# Changing an antibody Fv against an acyl carrier protein

The target is the acyl carrier protein from the Burkholderia cepacia complex: MQPVTDHEPADQTRTALEGQIITALAGILDCDAETLSPIGRFDELGLDSLTSFRFAARLEEQLGTAIDVEWLYDYPTPGDLAAFLCTQC

The starting Fv, with heavy (HC) and light (LC) chains each numbered sequentially, is: VH: QVQLQQSGPELVRPGVSVKISCKGSGYTFTDYLMHWVKQSHAESLEWIGVISPDTGLTNYNQKFKDKATMTVDISSSTAYLELARLTSEDSAIYYCARQMEGGLGLAYWGQGTLVTVSS VL: DIVMTQTPKFLLVSAGDKVTITCKASQSISNYLTWYQQKPGQSPKLLIYYASNRYTGVPDRFTGSGYGTDFTFTISTVQAEDLAVYFCQQTYNFRRTFGGGTKVEIK

A model of the two together, with the target as the first chain:
């Protein structure tokens, strides 16, 4: 039997959400995603008010759910934010 | 001219599974999330889930997690919804819907696929 | 689940009347509320997103407002072609939920 699709579907998991958050963050910061860590704090990476808003808006569209910019302060790392988003399912 | 064309109506017996297709055209299939929605009657809409054609990642309404399976075939720009072990409670119209650009609304909808489970 | 309570369930109005539909969320959803119109025999159509933004091509007579838990949808001067069921939907979390719908009929 031949493979049927390019992608098998999967539930959003904490690890997958971390990856998506890191990829979006790398795009906003114009750096390689490999240099970013799930425990790295957003505020220590130099996000200002404008770039934080752009980051939240990009994630919101990519994930299909609300991303409130205040959550970047309440859940200040990719790992923290992913864990929170998992509770919102 | 975004279009979502769904497969035709299904009349089935209880216990059977069905697989509904939704072919997207007029846009880049992998750029936008695809949602599925159930309409049991005129005033009852329920969100089933969302799939990213780019990553294959899904998020299901927990109510449908053991009932529904969402997949995509990028090469044919087609999303699929499979419904398992059908009962009369699964009789409904099922829609695919593409998320809008720049927001969370569902801007483009398929025509709907009527599933009727005879009892 | 975030419960969306939509009222009224039914409106019978005359052409030219103002229609007001309310959705109340069981918790704050900020402005993450969307309104849809579904005419008989048709798929839903997006009208309003982020509580107050009209989607492309939506006539000015359709407006939305609200923030937090209380949201309002208004048709300022209803027309015969506005006969439909109207739904709100919260988009605050992954598990989106719809209101119960409001059927609008024109005398």
């Amino acid at each position: 039997m031949q493979p049927v699709t390019d992608h098998e579907p999967a539930d959003q998991t904490r690890t997958a959400l971390e990856g998506q958050i890191i990829t979006a963050l790398a795009g906003i910061l114009d750096c390689d995603a490999e240099t970013l860590s799930p425990i790295g704090r957003f505020d220590e990476l130099g996000l200002d008010s404008l770039t934080s808003f752009r980051f939240a808006a990009r994630l919101e569209e990519q994930l299909g759910t609300a991303i409130d910019v205040e959550w970047l302060y309440d859940y200040p790392t990719p790992g923290d934010l992913a864990a929170f988003l998992c509770t919102q399912c | 001219q975004v279009q979502l064309q769904q497969s035709g109506p299904e009349l089935v017996r209880p216990g059977v599974s069905v697989k509904i297709s939704c072919k997207g055209s007029g846009y880049t299939f992998t750029d936008y999330l695809m949602h599925w929605v159930k309409q049991s009657h005129a005033e009852s809409l329920e969100w089933i889930g969302v799939i990213s054609p780019d990553t294959g990642l899904t998020n299901y309404n927990q109510k449908f997690k053991d009932k529904a399976t969402m997949t995509v075939d990028i090469s044919s720009s087609t999303a699929y919804l499979e419904l398992a072990r059908l009962t009369s409670e699964d009789s409904a119209i099922y829609y695919c819907a593409r998320q809008m650009e720049g927001g969370l609304g569902l801007a483009y909808w398929g025509q709907g696929t009527l599933v009727t489970v005879s009892s | 689940d975030i419960v969306m309570t939509q009222t009224p369930k039914f409106l019978l109005v005359s052409a030219g009347d103002k229609v007001t539909i309310t959705c109340k969320a069981s918790q704050s959803i900020s402005n993450y509320l969307t309104w849809y119109q579904q005419k008989p025999g048709q798929s839903p159509k997006l009208l309003i997103y982020y509580a107050s933004n009209r989607y492309t091509g939506v006539p000015d007579r359709f407006t939305g407002s609200g923030y937090g838990t209380d949201f309002t949808f208004t048709i300022s001067t209803v027309q015969a072609e506005d006969l439909a069921v109207y739904f709100c939907q919260q988009t605050y979390n992954f598990r989106r939920t719809f209101g119960g719908g409001t059927k609008v009929e024109i005398k």

All structures and outcomes here are computed predictions about the binding interface, not measurements.

## Round 1

Is HC Leu104Pro predicted to let the binder engage the target more strongly than the starting design, our reference?

No, far less strongly. Leu104, in CDR-H3, rests against target Glu60, Gly64 and Thr65. With proline, no reliable complex emerges, perhaps because its ring shortens the side chain's reach and constrains the loop.

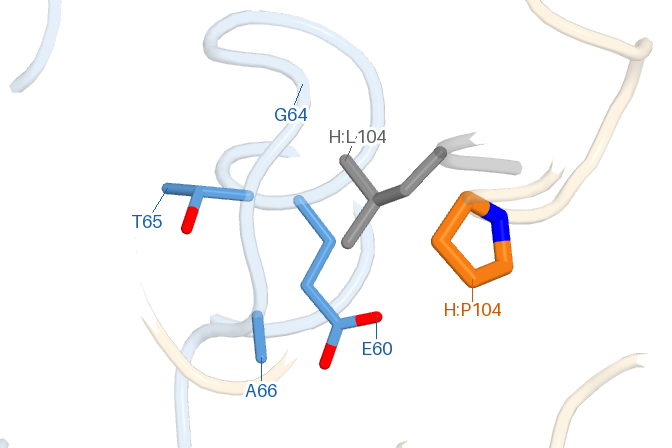
HC Leu104Pro beside target Glu60, Gly64 and Thr65, with the old side chain gray, the new one orange and target residues blue. Throughout, dashed lines are the polar contacts of just the one model drawn; only those that persist from model to model count as bonds in the text.

## Round 2

Is the predicted effect of HC Leu104Val with LC Tyr32Pro on affinity positive, negative or null?

Strongly negative. Tyr32, in CDR-L1, hydrogen-bonds to target Glu60 and lies against Glu60 and Ala66. Proline cannot donate that bond, and valine is shorter than leucine. The variant's placement is uncertain, and either change could be responsible.

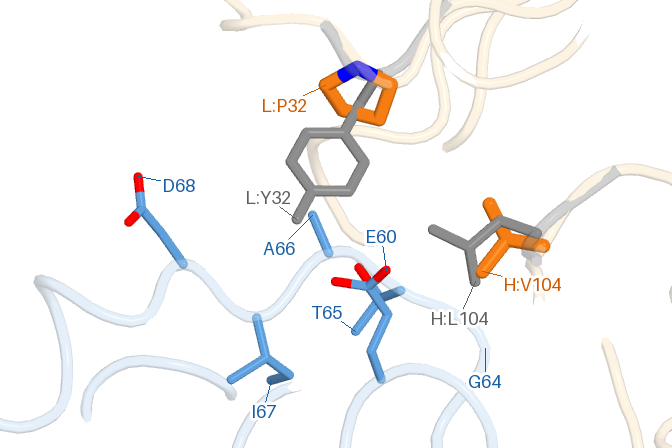
HC Leu104Val and LC Tyr32Pro, overlaid on the earlier pose, near target Glu60, Thr65 and Ala66.

## Round 3

True or false: in the prediction, LC Tyr32Asn with LC Tyr92Lys favors binding?

False; the pair greatly disfavors it. Tyr92, in CDR-L3, only grazes target Thr65, Ala66 and Trp71, so losing Tyr32's hold on target Glu60 may matter more. Without a dependable complex, that remains a guess.

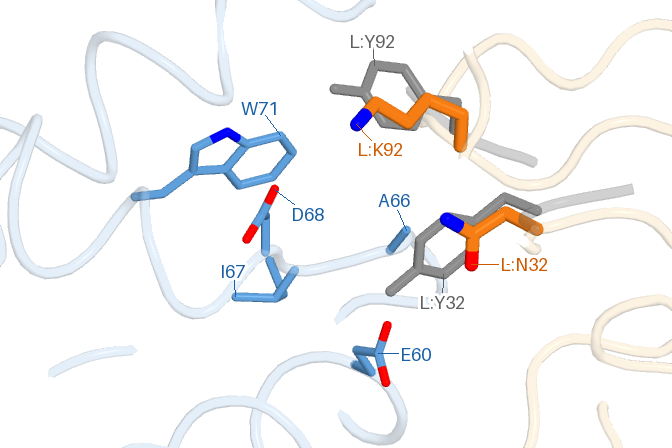
LC Tyr32Asn and Tyr92Lys near target Glu60, Ala66 and Trp71.

## Round 4

How should HC Leu57Phe with HC Gly105Ala compare with the reference?

It probably outperforms it. In CDR-H2, Leu57 touches target Gln12, Ala16 and Gln20. Phenylalanine trades Gln12 for Leu17 and Leu63, a hydrophobic patch suited to its broad ring. Position 105, in CDR-H3, makes no lasting contact either way, though it could shape the loop, so the credit cannot be divided.

The binder also shifts. HC Gln99 and Gly102 lose hydrogen bonds to target Glu61, while LC Tyr92 gains one to target Asp68. HC Leu104 reaches target Ala66, and LC Phe94 reaches target Leu17. Both changes enter the reference.

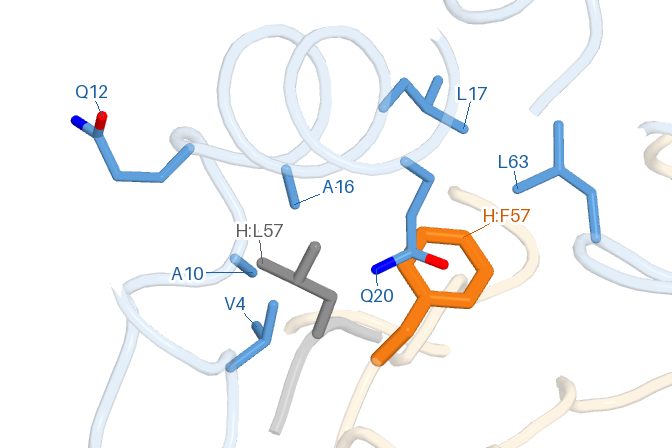
HC Leu57Phe among target Ala16, Leu17, Gln20 and Leu63.

## Round 5

Will LC Tyr92Arg strengthen predicted binding?

No, it weakens it greatly. Tyr92 bonds to target Asp68 and leans on Trp71. Arginine keeps the Trp71 contact but forms no salt bridge with Asp68, despite their opposite charges. The backbone bond from LC Thr91 to target Ala66 also disappears.

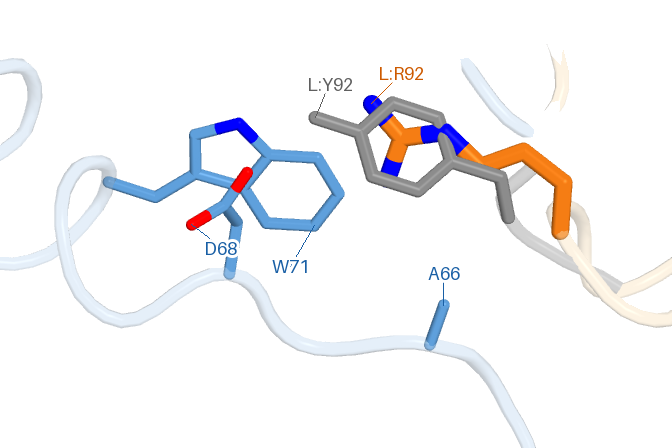
LC Tyr92Arg near target Asp68 and Trp71.

## Round 6

Is the modelled effect of HC Leu104Val with LC Tyr32Phe positive, negative or null?

Strongly negative. Valine touches target Glu60 in place of Ala66. Phenylalanine keeps its Ala66 contact but, lacking a hydroxyl, loses the bond to Glu60, along with the packing there. LC Tyr92 also lets go of target Asp68. Either change may contribute.

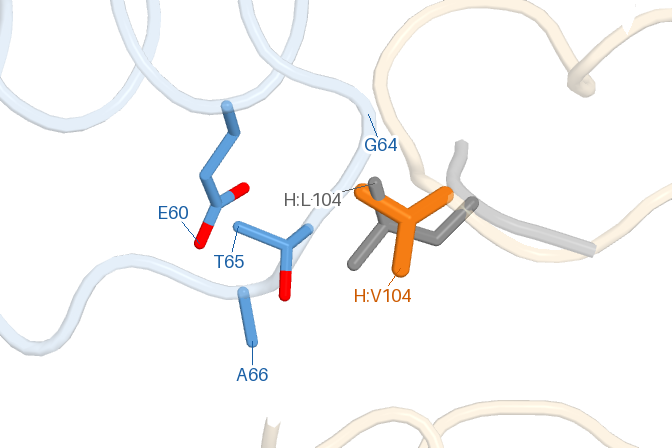
HC Leu104Val beside target Glu60, Gly64, Thr65 and Ala66.

## Round 7

True or false: HC Gln99Tyr with LC Tyr32Trp is expected to favor binding?

False; it should be far worse. Gln99, in CDR-H3, only skims target Glu61 and Gly64, whereas Tyr32 bonds to Glu60. Both replacements are bulkier and might crowd the interface, but no trustworthy complex is available to show this.

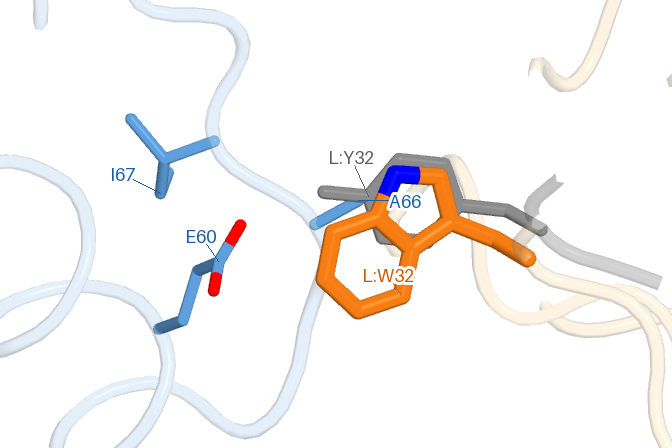
LC Tyr32Trp near target Glu60 and Ala66.

## Round 8

How is HC Phe57Leu with LC Phe94Thr predicted to fare?

It falls far below the reference. Leucine retains only target Ala16. Phe94, in CDR-L3, packs against target Leu17, Leu63, Thr65 and Gln88, with backbone bonds to the last two; threonine makes only glancing contacts. The binder shifts and regains its bonds to target Glu61, which apparently cannot offset losing both rings.

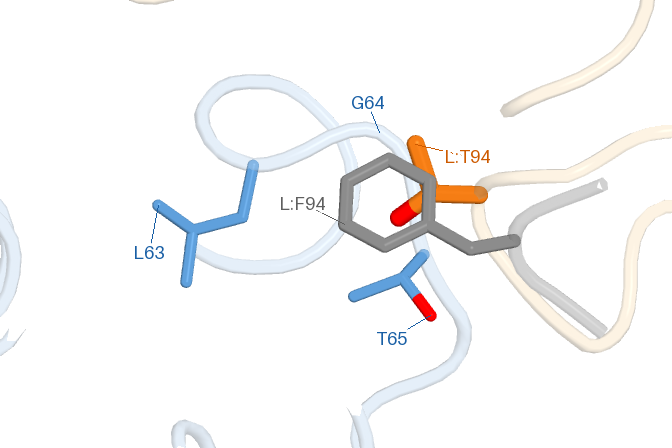
LC Phe94Thr near target Leu63, Gly64 and Thr65, with the old binder overlaid on the new pose.

## Round 9

Is LC Tyr92Asp expected to tighten the binder's grip?

No, it loosens it greatly. Aspartate loses both target Asp68 and Trp71, merely brushing Thr65 and Ala66. Asp68 may repel it, but since arginine also fares poorly, the likelier lesson is that tyrosine's ring and hydroxyl fit both partners at once.

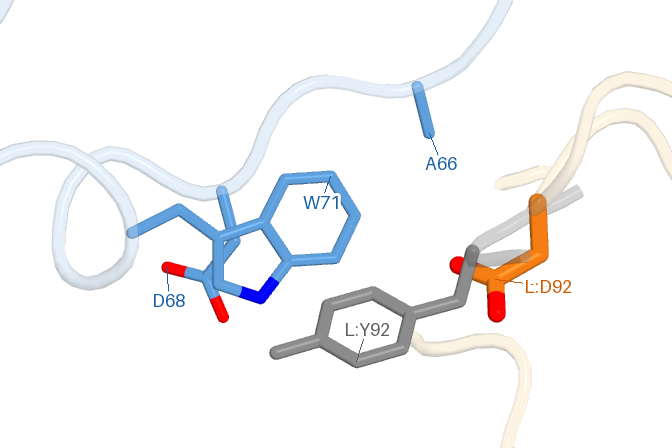
LC Tyr92Asp near target Asp68 and Trp71.

## Round 10

Is the computed effect of LC Phe94Leu on affinity positive, negative or null?

Strongly negative. Leucine keeps target Leu17 and Thr65 and adds Leu85, but loses Leu63 and Gln88. Neighboring LC Tyr92 and Arg95 lose hydrogen bonds too. Hydrophobicity alone seems insufficient without the ring's shape.

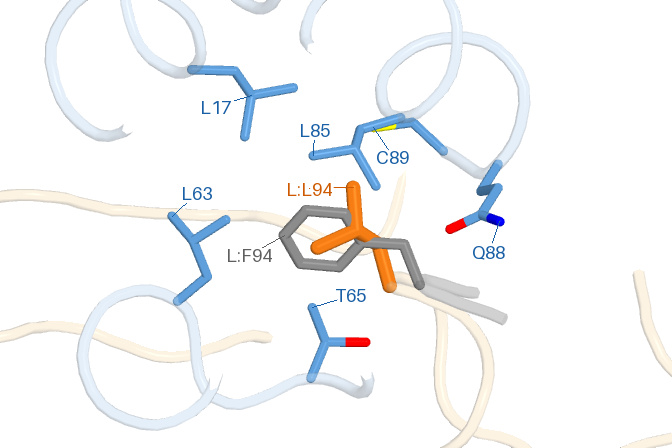
LC Phe94Leu among target Leu17, Leu63, Thr65, Leu85 and Gln88.

## Round 11

True or false: LC Phe94Tyr favors predicted binding?

True. Tyrosine preserves phenylalanine's contacts, and its hydroxyl adds a hydrogen bond to the backbone of target Leu63. As the only new contact, that bond probably explains the gain. The reference now carries Tyr94.

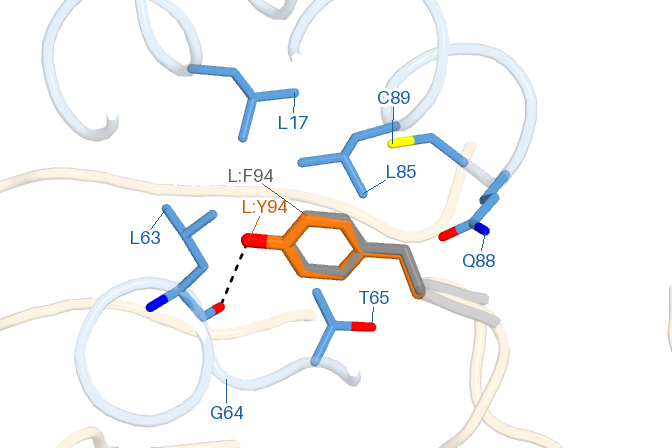
LC Phe94Tyr among target Leu17, Leu63, Thr65 and Gln88.

## Round 12

How should HC Phe57Ile with LC Asn93Ser compare with the reference?

It probably underperforms by a wide margin. Isoleucine keeps only target Gln20, giving up Ala16, Leu17 and Leu63. In CDR-L3, Asn93 rests on target Gln88, which the smaller serine hardly reaches. Backbone bonds to target Gln88 and Cys89 vanish as well, and both changes may be involved.

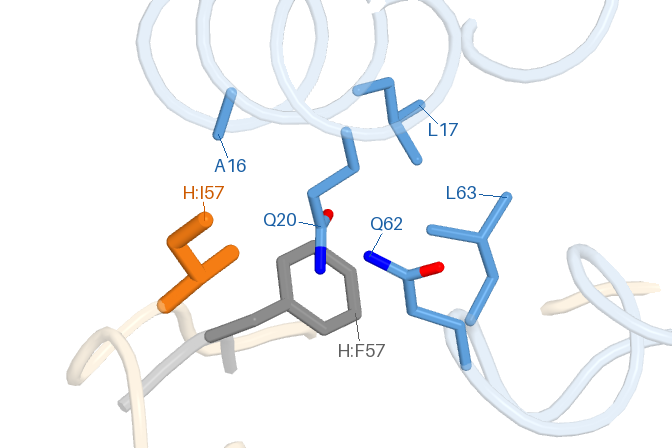
HC Phe57Ile among target Ala16, Leu17, Gln20 and Leu63.

## Round 13

Will HC Asn59Ile with LC Asn93His give stronger modelled binding?

Yes, stronger. Asn59, in CDR-H2, scarcely meets target Thr13 and Cys89, whereas isoleucine settles against Leu17, plausibly extending the hydrophobic cluster. Histidine keeps the contact with target Gln88, and LC Tyr94 gains target Leu85 and Cys89. Neither change is tested alone, and both join the reference.

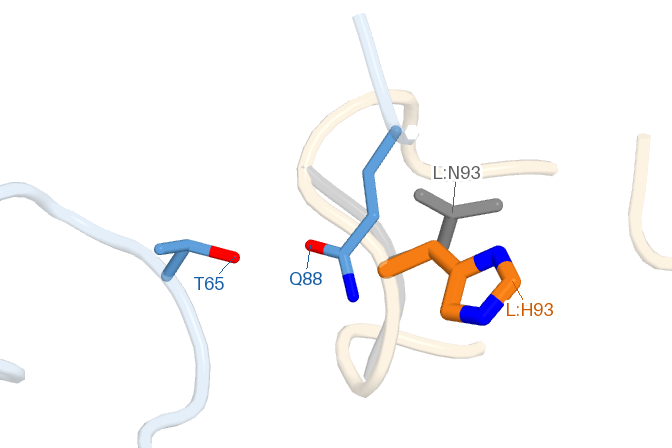
LC Asn93His near target Thr65 and Gln88.

## Round 14

Is the predicted effect of LC Tyr94Ile with LC Arg95Tyr positive, negative or null?

Strongly negative. Isoleucine loses target Leu63, Leu85 and Cys89, and the bonds to Leu63 and Thr65. Arg95, in CDR-L3, bonds to the backbones of target Gln88 and Cys89; tyrosine there only packs against Cys89. Together, the changes seem to loosen the hold on the target's C-terminus.

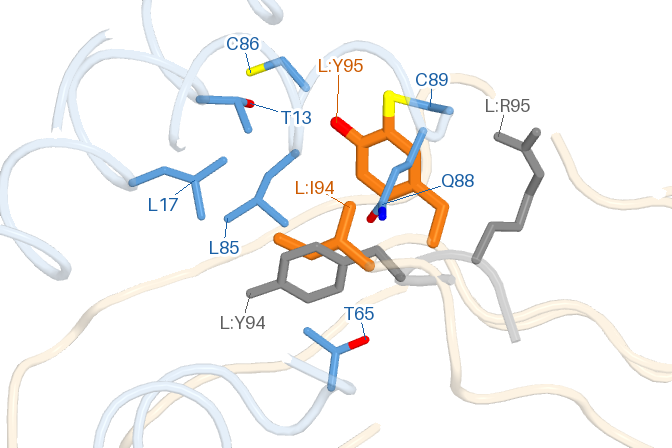
LC Tyr94Ile and Arg95Tyr near target Leu17, Leu85, Gln88 and Cys89.

## Round 15

True or false: HC Ile59Met is predicted to favor binding?

False; binding is about unchanged. Methionine keeps target Leu17 and adds Thr13 and Cys89, but LC Tyr94 loses its own contact with Leu17. These effects may cancel, and the reference keeps Ile59.

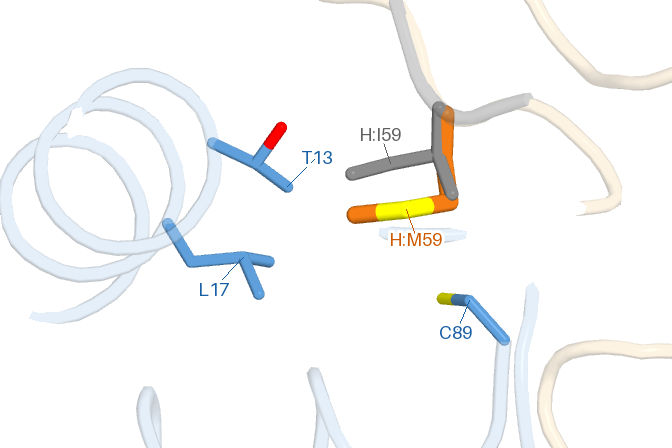
HC Ile59Met near target Thr13, Leu17 and Cys89.

## Round 16

How is HC Ile59Leu with LC Tyr94Phe expected to compare with the reference?

It probably does far worse. Leucine, branched differently from isoleucine, loses target Leu17 and only grazes Thr13 and Cys89. Phenylalanine retains the packing but not the hydrogen bond to target Leu63. Both losses plausibly count.

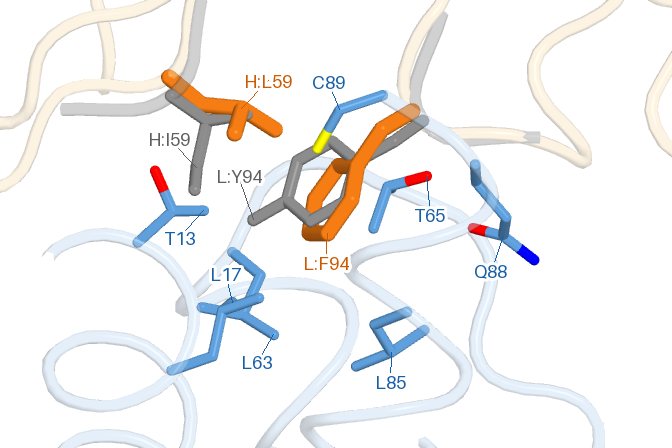
HC Ile59Leu and LC Tyr94Phe near target Leu17, Leu63 and Cys89.

## What this target wants

The best design, from round 13, carries HC Leu57Phe, Asn59Ile and Gly105Ala with LC Asn93His and Phe94Tyr. Its interface is confidently modelled, and it is predicted to bind far better than the starting design.

Its sequence is: VH: QVQLQQSGPELVRPGVSVKISCKGSGYTFTDYLMHWVKQSHAESLEWIGVISPDTGFTIYNQKFKDKATMTVDISSSTAYLELARLTSEDSAIYYCARQMEGGLALAYWGQGTLVTVSS VL: DIVMTQTPKFLLVSAGDKVTITCKASQSISNYLTWYQQKPGQSPKLLIYYASNRYTGVPDRFTGSGYGTDFTFTISTVQAEDLAVYFCQQTYHYRRTFGGGTKVEIK

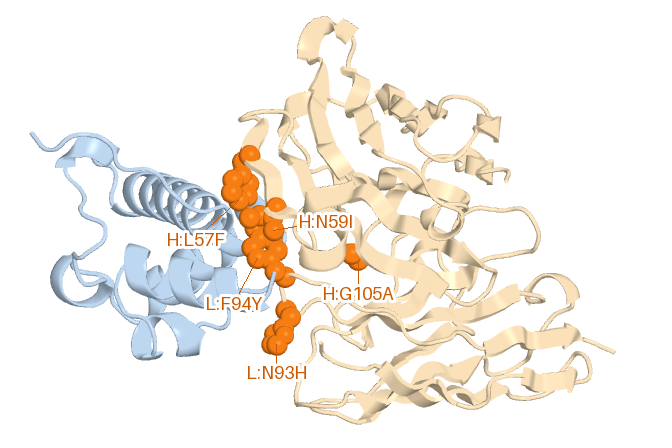
The final complex, with the target pale blue, the binder pale orange and the changed side chains as orange spheres.

The predictions favor aromatic rings over target Leu17 and Leu63: phenylalanine at HC 57 and tyrosine at LC 94, whose hydroxyl also bonds to the target backbone. Beside them, HC 59 suits isoleucine or methionine, each reaching Leu17.

They also favor keeping LC Tyr32 for target Glu60, LC Tyr92 for target Asp68 and Trp71, and HC Leu104 along target Gly64 to Ala66. LC His93 and Arg95 hold the target's C-terminal end.

They disfavor charged residues at LC 92, nonaromatic ones at LC 94 and proline at HC 104. Aliphatic residues at HC 57 and replacements of LC Tyr32 also look unpromising, though that evidence comes only from paired changes.